A protein surface built from helices and loops, with charged side chains scattered among small nonpolar ones, poses an awkward problem: a binder must cover the exposed hydrocarbon without stripping water from charges that it cannot pair. The site considered here, on a bacterial enzyme of the catechol 2,3-dioxygenase-like lactoylglutathione lyase family, was of this kind, and the binder was a 124-residue nanobody. All structures and effects on binding were computed, not measured. Residues are numbered sequentially along each chain.

Target sequence: MKLARVILFTGQIEAMSKFYGDVLGLKKIVTNETGWQEFAAGGARIALHSGPSSPGRKGPKIVFHAKDVAALRETLVARGASFGKVRQGEMFCLCDGKDPDGNPIQLSDR

Starting nanobody: DVQLVESGGGLVQPGGSLRLSCAASGFTFSTYGLSWFRQAPGKEREFIGAIFPDPNVAYYAVSEKGRFTISRDNSKNTLYLQMNSLRPEDTAVYYCAAYLPPKGGYDPSSTVYWGQGTLVTVSS

Predicted complex (target, then binder):
């Protein structure tokens, strides 16, 4: 069993598409479906579906791996991503952020 | 060759409005993502919002409370920030930025171009 995709429902699919594609830099997968857009995220996909959004405060959280969390944060924040301070844990570092709908996201070197 | 020049800053009373402009040259304006940031004294630079090409779609920081509107005019190579209901805490240097959106699933380092900034002071 493999994770095929995570689906985010959104009332602003155009802005969310620009965020995941233009800001985060994920490859857009062209589809001919109204109200649907997919992005490559390694072996799985992030998909956007038109509809009301209901972001949780703590989860689910989408985590992107980064070799250098601080450097990637600097680049993405400059493109307009909302990421907080880099935090150093015992074994790894991370920073938390949100997409335009307020869904939690994270950069992590773990 | 790439230049971003902000204008329209100044002194305004609380509750007032200002429109900032960012004039761009040296790149194909219509293909770039454009954004507004601000930096208050002693604070980190804060993202306000961005507007993207094809189609023109704006989005704003989650903390933004609907007082600011971003627009672009490709015929004038100009980005705008309309600020309403200004408060003393909006006092900052305001910067525009531009970058070429990455393509494909690969995120190569891209250069972010910055303007010099325009000062907005909100005070009685």
């Amino acid at each position: 069993m493999k994770l095929a995709r995570v689906i985010l429902f959104t009332g602003q699919i155009e802005a969310m598409s620009k965020f995941y594609g233009d800001v985060l830099g994920l490859k857009k997968i062209v589809t001919n479906e109204t109200g649907w857009q997919e992005f490559a995220a390694g072996g799985a996909r992030i998909a956007l579906h038109s509809g009301p959004s209901s972001p949780g405060r703590k989860g689910p959280k989408i985590v992107f791996h980064a070799k250098d969390v601080a450097a990637l944060r600097e680049t993405l924040v400059a493109r307009g991503a909302s990421f907080g301070k880099v935090r150093q844990g015992e074994m790894f570092c991370l920073c938390d952020g949100k997409d335009p709908d307020g869904n939690p996201i994270q950069l992590s070197d773990r | 060759d790439v230049q971003l020049v902000e204008s329209g800053g100044g002194l305004v009373q609380p509750g007032g409005s200002l429109r900032l402009s960012c004039a761009a040259s040296g790149f194909t304006f219509s293909t770039y993502g454009l954004s507004w940031f601000r930096q208050a004294p002693g604070k980190e630079r804060e993202f306000i919002g961005a507007i993207f090409p094809d189609p023109n779609v704006a989005y704003y920081a989650v903390s933004e409370k609907g007082r600011f509107t971003i627009s672009r005019d490709n015929s004038k190579n100009t980005l705008y920030l309309q600020m309403n209901s200004l408060r003393p805490e909006d006092t900052a240097v305001y910067y525009c930025a531009a970058y070429l959106p990455p393509k494909g699933g690969y995120d190569p380092s891209s250069t972010v171009y910055w303007g010099q900034g325009t000062l907005v002071t909100v005070s009685s």

In the starting complex, the nanobody's framework residue F37 lay against target V77 and A78, and its F47 against target G80. From CDR2, F52 met target D22 and Y59 met target V23. CDR3 placed Y99 on target R79, V112 on target A78, and P102 across target D22, G25 and R79. This design was the first reference, meaning the best design so far, from which each mutant was made and against which it was judged. All mutations were in the nanobody.

The double mutant L34M, in CDR1, and N56S, in CDR2, was predicted to bind worse. Neither original residue had a steady contact with the target, and the mutant could not be placed reliably, so the contacts offered no explanation.

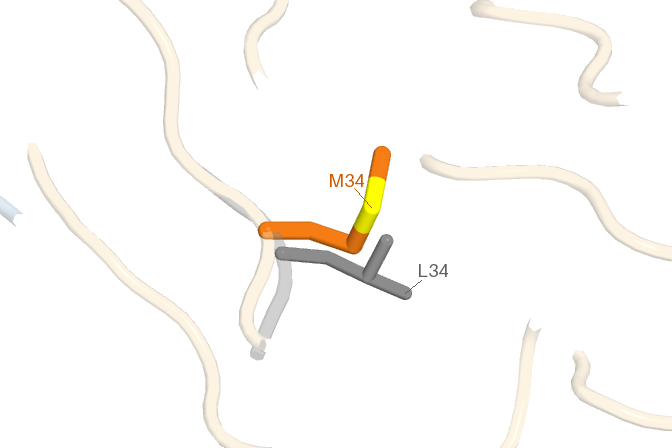
L34M, with no target residue near enough to draw; close-ups show the old side chain in gray, the new in orange and target residues in blue. Each close-up shows one of several predicted models, with close polar atoms joined by dashes; the text goes by what most predictions agree on, which may be fewer bonds.

Combining F52W with G104A in CDR3 was computed to be strongly unfavorable. F52 had rested on target D22, while G104 only grazed target G25 and K27. Both replacements added bulk and may have crowded the interface, but the mutant's binding geometry was uncertain.

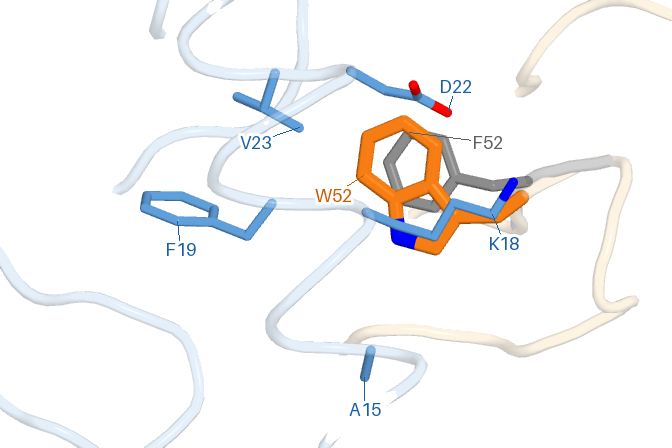
F52W laid onto the reference pose, with target A15, K18, F19, D22 and V23.

With T31K in CDR1, predicted binding was reduced. A short polar residue with no lasting hold on the target became a long cationic one. No dependable complex emerged to show why this mattered.

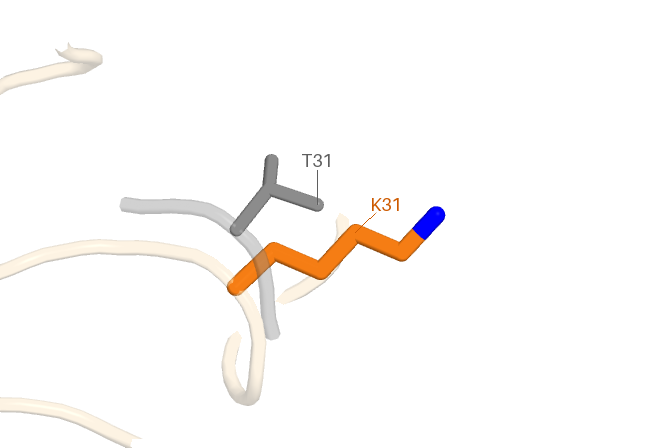
T31K, with no target residue close enough to show.

D54N in CDR2, together with G105E in CDR3, was expected to hurt greatly. D54 had no steady partner, and G105 brushed target G25, L26 and K27. Glutamate might seem a match for that lysine, yet the mutant found no convincing orientation. Either the lost flexibility of glycine or the relocated negative charge could have been responsible.

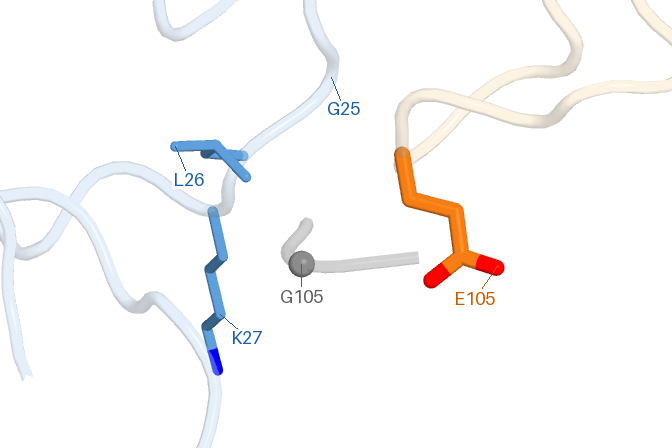
G105E overlaid on the reference pose beside target G25, L26 and K27.

The mutations P55G and P102G were predicted to destabilize the complex severely. P55 in CDR2 had only skimmed target K18, whereas P102 sat against target D22, G25 and R79. Replacing proline with glycine removes a nonpolar ring and frees the backbone, which plausibly explains why no well-defined complex remained.

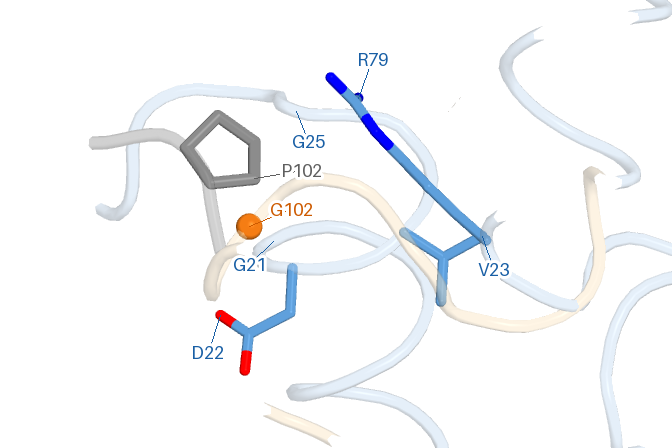
P102G on the reference pose, with target G21, D22, V23, G25 and R79.

L34M alone was predicted to bind far worse, with no reliable placement on the target. Since L34 made no steady target contact, the effect was presumably indirect, perhaps through the packing that supports CDR1. The penalty had been smaller when N56S accompanied it.

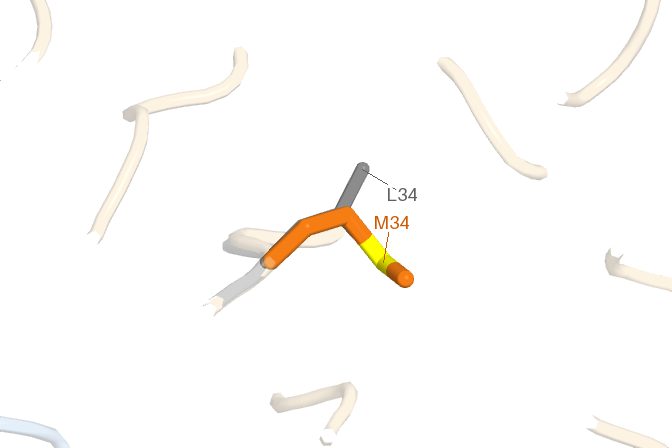
L34M laid onto the reference pose, with no target residue within drawing range.

Y99H sharply reduced predicted binding. The tyrosine had lain against target R79, and an aromatic ring suits both the hydrocarbon stem and the flat cationic head of arginine. Histidine, smaller and more polar, probably could not reproduce that fit, although its position was not established.

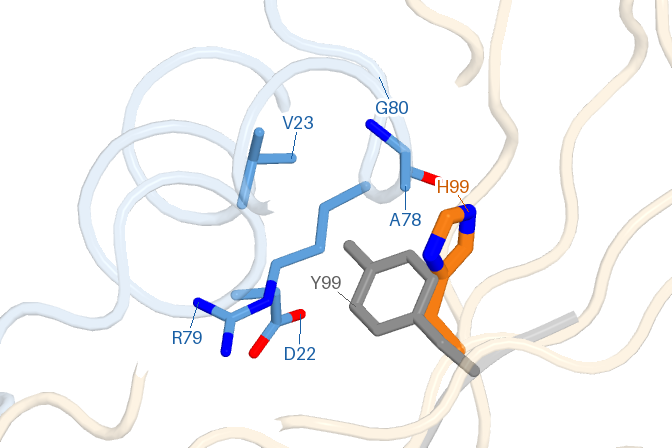
Y99H with target D22, V23, A78, R79 and G80.

Farther along CDR3, S110G was computed to be unfavorable. The serine made only glancing contact with target R79, and the mutant's placement was doubtful. Glycine may have loosened the loop.

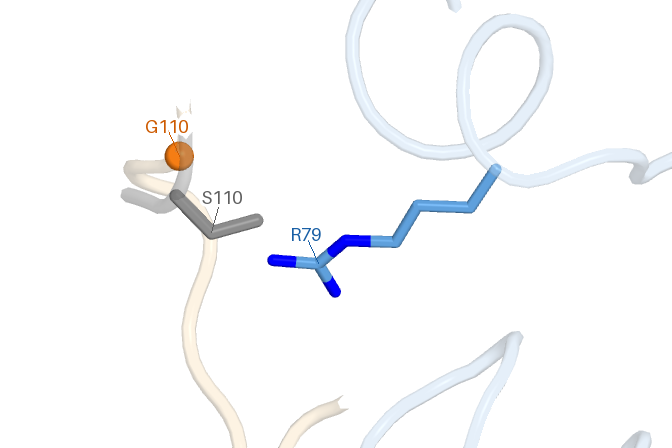
S110G beside target R79.

S110T was also expected to hurt. It kept the hydroxyl and added a methyl group, yet gave no trustworthy arrangement near target R79 either. Taken together, the two mutants suggested that serine's size and backbone preferences suited this position.

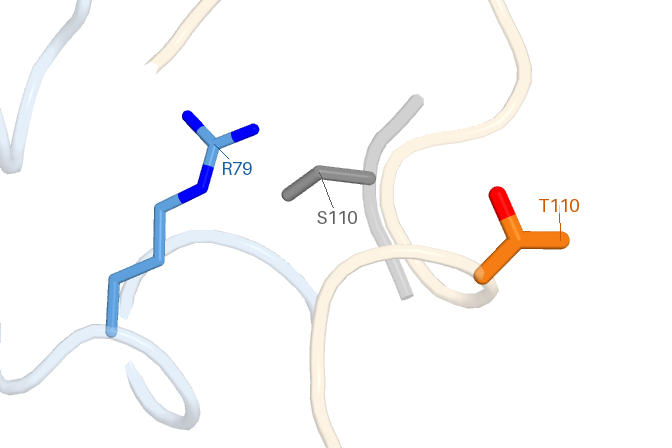
S110T overlaid on the reference pose near target R79.

The CDR3 pair P101E and G104V was predicted to bind much worse. P101 had no steady target contact in this reference, and G104 lay at the fringe, by target G25 and K27. The mutant complex was poorly defined; repulsion between glutamate and target D22, or a reshaped loop, were both possible causes.

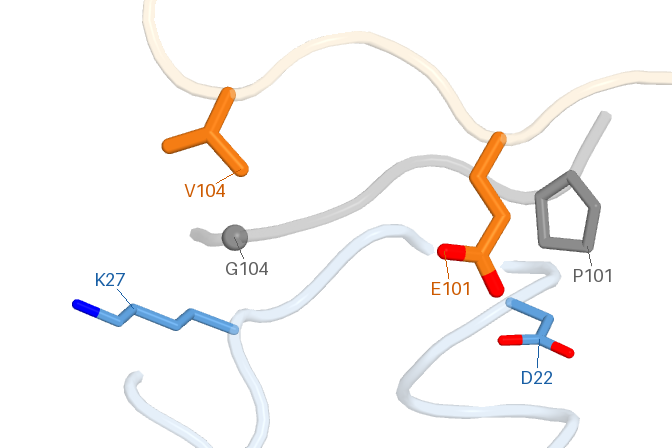
P101E and G104V on the reference pose, with target D22 and K27.

When G33I in CDR1 was paired with G104N, predicted binding was improved. Where glycine had made no steady contact, I33 now lay against target D22. N104 gave up the faint touch on target G25 and K27, and the nanobody's P102 lost its contact with target G25. Isoleucine may have filled a gap beside the aspartate, but neither mutation was tested alone. Both were carried into the new reference.

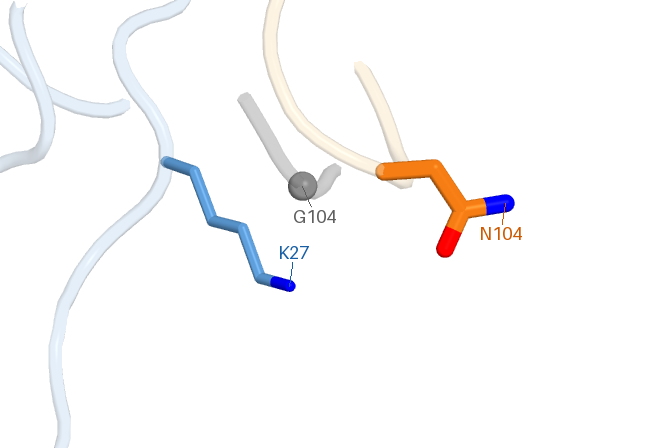
G104N beside target K27.

P101Y was computed to be highly unfavorable. In the new reference, P101 rested on target D22. Tyrosine is much larger and lacks proline's backbone constraint, so it may have disturbed the loop's fit there; the mutant had no clear binding mode.

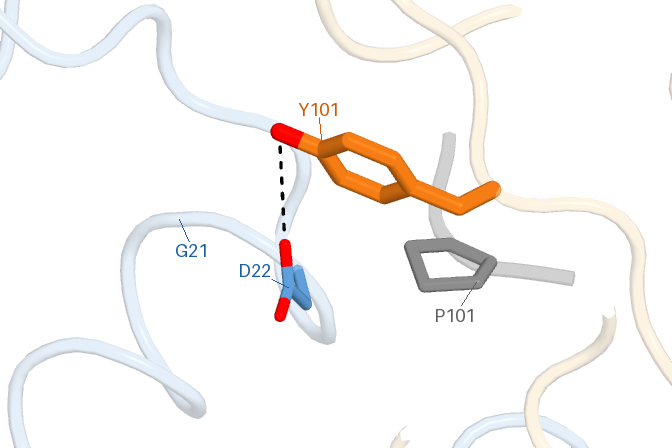
P101Y with target G21 and D22.

Y99D was predicted to destabilize the complex greatly. In this reference, Y99 both leaned on target R79 and formed a hydrogen bond to its backbone. Aspartate offered a complementary charge, but no credible complex resulted, suggesting that charge could not replace the ring's surface and reach.

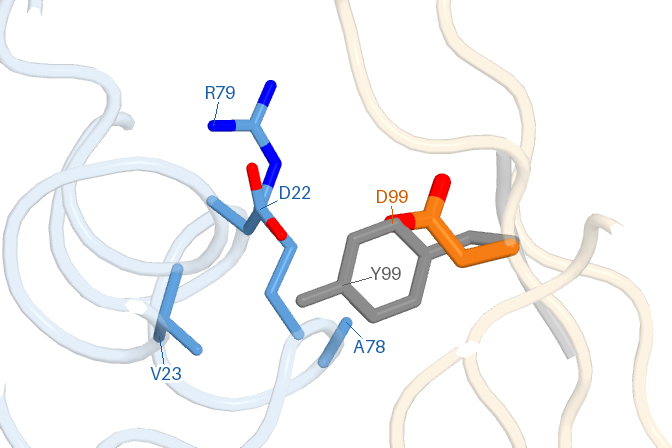
Y99D laid onto the reference pose, with target D22, V23, A78 and R79.

The mutant carrying I33A and Y99F was predicted to bind far worse, and its orientation was unresolved. Alanine shortened the side chain that met target D22, while phenylalanine removed the hydroxyl that presumably bonded to the backbone of target R79. The two losses could not be separated.

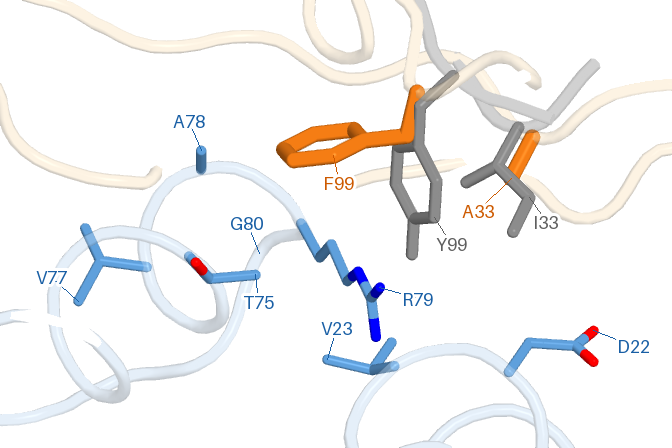
Y99F and I33A on the reference pose, with target D22, V23, T75, V77, A78, R79 and G80.

Y59H with V112L was expected to hurt severely. In the reference, Y59 covered target F19, V23 and P100 and formed a hydrogen bond to the backbone of target G80, while V112 sat on target A78. Histidine may have been too small and polar for that nonpolar patch, or leucine too bulky beside the alanine. No reliable structure was available to decide.

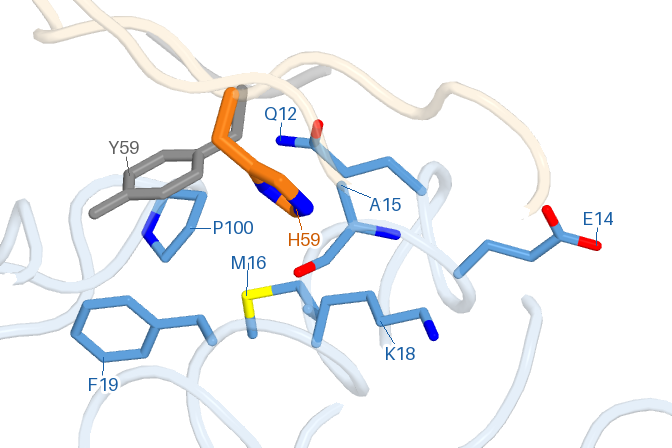
Y59H overlaid on the reference pose, with target Q12, E14, A15, M16, K18, F19 and P100.

Predicted binding was greatly reduced by I33K with G105S. Lysine could in principle have paired with target D22, the residue against which I33 lay, but the mutant settled into no definite position. A compact nonpolar side chain may suit that spot better, although the loss of G105, at the edge of target G25, L26 and K27, could also have contributed.

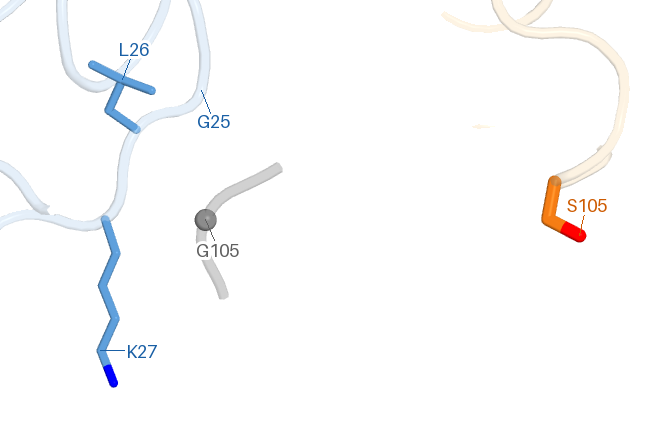
G105S on the reference pose beside target G25, L26 and K27.

N56S combined with Y106H in CDR3 was predicted to bind far better. Nanobody position 56 had no steady target contact before or after. Y106 had touched target L72 and shared a backbone-to-backbone hydrogen bond with target G25, and H106 kept neither interaction. Elsewhere in the nanobody, D107 gained a salt bridge to target R79, P102 regained target G25, and F52 lost its contact with target D22. CDR3 may have resettled in a way that favored the charge pair, though the gain could not be assigned to either mutation alone. This mutant became the reference.

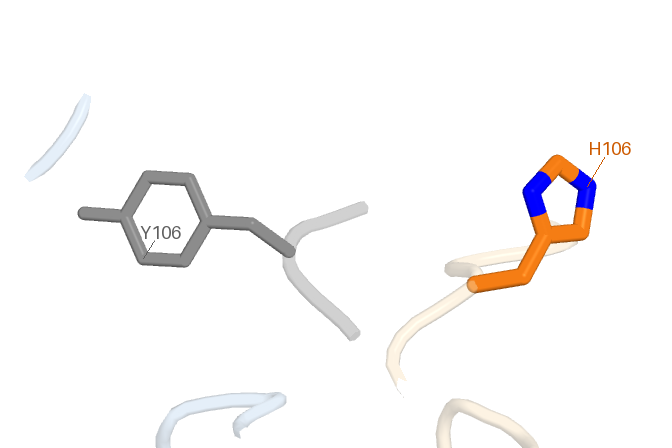
Y106H, with the old binder laid onto the new pose and no target residue near enough to draw.

F52Q with P101L was computed to be very unfavorable. F52 now lay against target K18 and V23, and P101 against target D22. Glutamine would offer less nonpolar surface to the lysine stem and the valine, and leucine would relax the loop while adding bulk. Either could explain the lack of a well-defined complex.

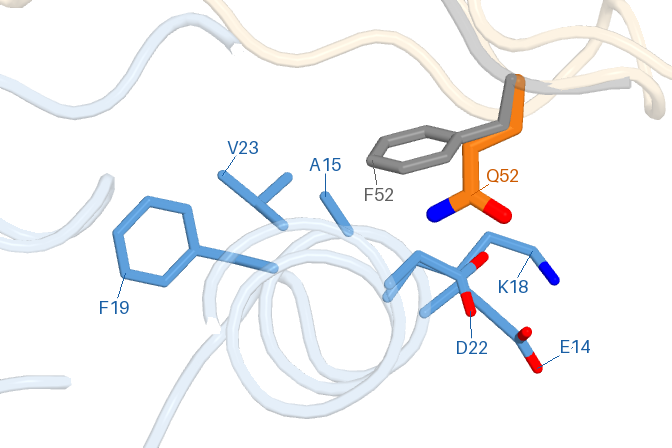
F52Q on the reference pose, with target E14, A15, K18, F19, D22 and V23.

A58Y in CDR2 was predicted to stabilize the complex, and it was kept. Like the alanine, the tyrosine only grazed target Q12 and A15, and the nanobody's P102 again lost contact with target G25. These contacts did not account for the gain.

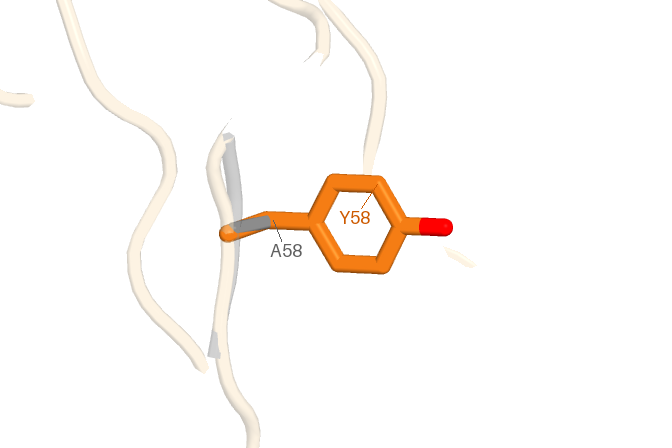
A58Y, with no target residue close enough to show.

The best design thus carried G33I, N56S, A58Y, G104N and Y106H. It was predicted to bind far better than the starting nanobody, and its interface was modelled with confidence.

Final nanobody: DVQLVESGGGLVQPGGSLRLSCAASGFTFSTYILSWFRQAPGKEREFIGAIFPDPSVYYYAVSEKGRFTISRDNSKNTLYLQMNSLRPEDTAVYYCAAYLPPKNGHDPSSTVYWGQGTLVTVSS

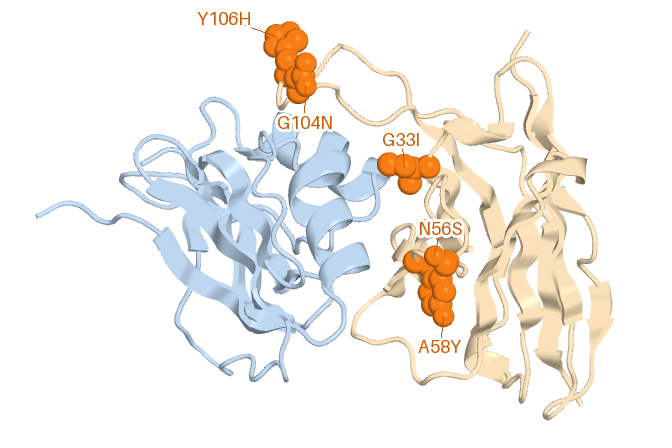
The whole final complex, with the target in pale blue, the nanobody in pale orange and side chains that differ from the start as orange spheres.

Overall, the predictions favored a binder that met target D22 with compact nonpolar side chains, namely I33, P101 and P102. They favored engaging target R79 with both the tyrosine at nanobody position 99, for packing and a hydrogen bond to the target backbone, and the carboxylate of D107. In CDR2, aromatic rings covered the exposed hydrocarbon: F52 lay on target K18 and V23, and Y59 on target F19, V23 and P100, with a hydrogen bond to the backbone of target G80. The nanobody's V112 rested on target A78. Positions that were never varied completed the interface: V57 met target E14, A15 and K18, the framework aromatics F37, F47 and W114 together covered target V77, A78 and G80, and framework E44 formed a salt bridge with target R73.

The predictions disfavored histidine or aspartate at nanobody position 99, tyrosine at 101, and the substitutions tried at T31, L34 and S110, even though these three had little or no contact with the target. With less certainty, because the mutations came in pairs, they also argued against replacing the nanobody's I33, F52, Y59, P102 or G105. Where a side chain already fitted against a charged target residue, they favored keeping that fit over exchanging it for an opposite charge.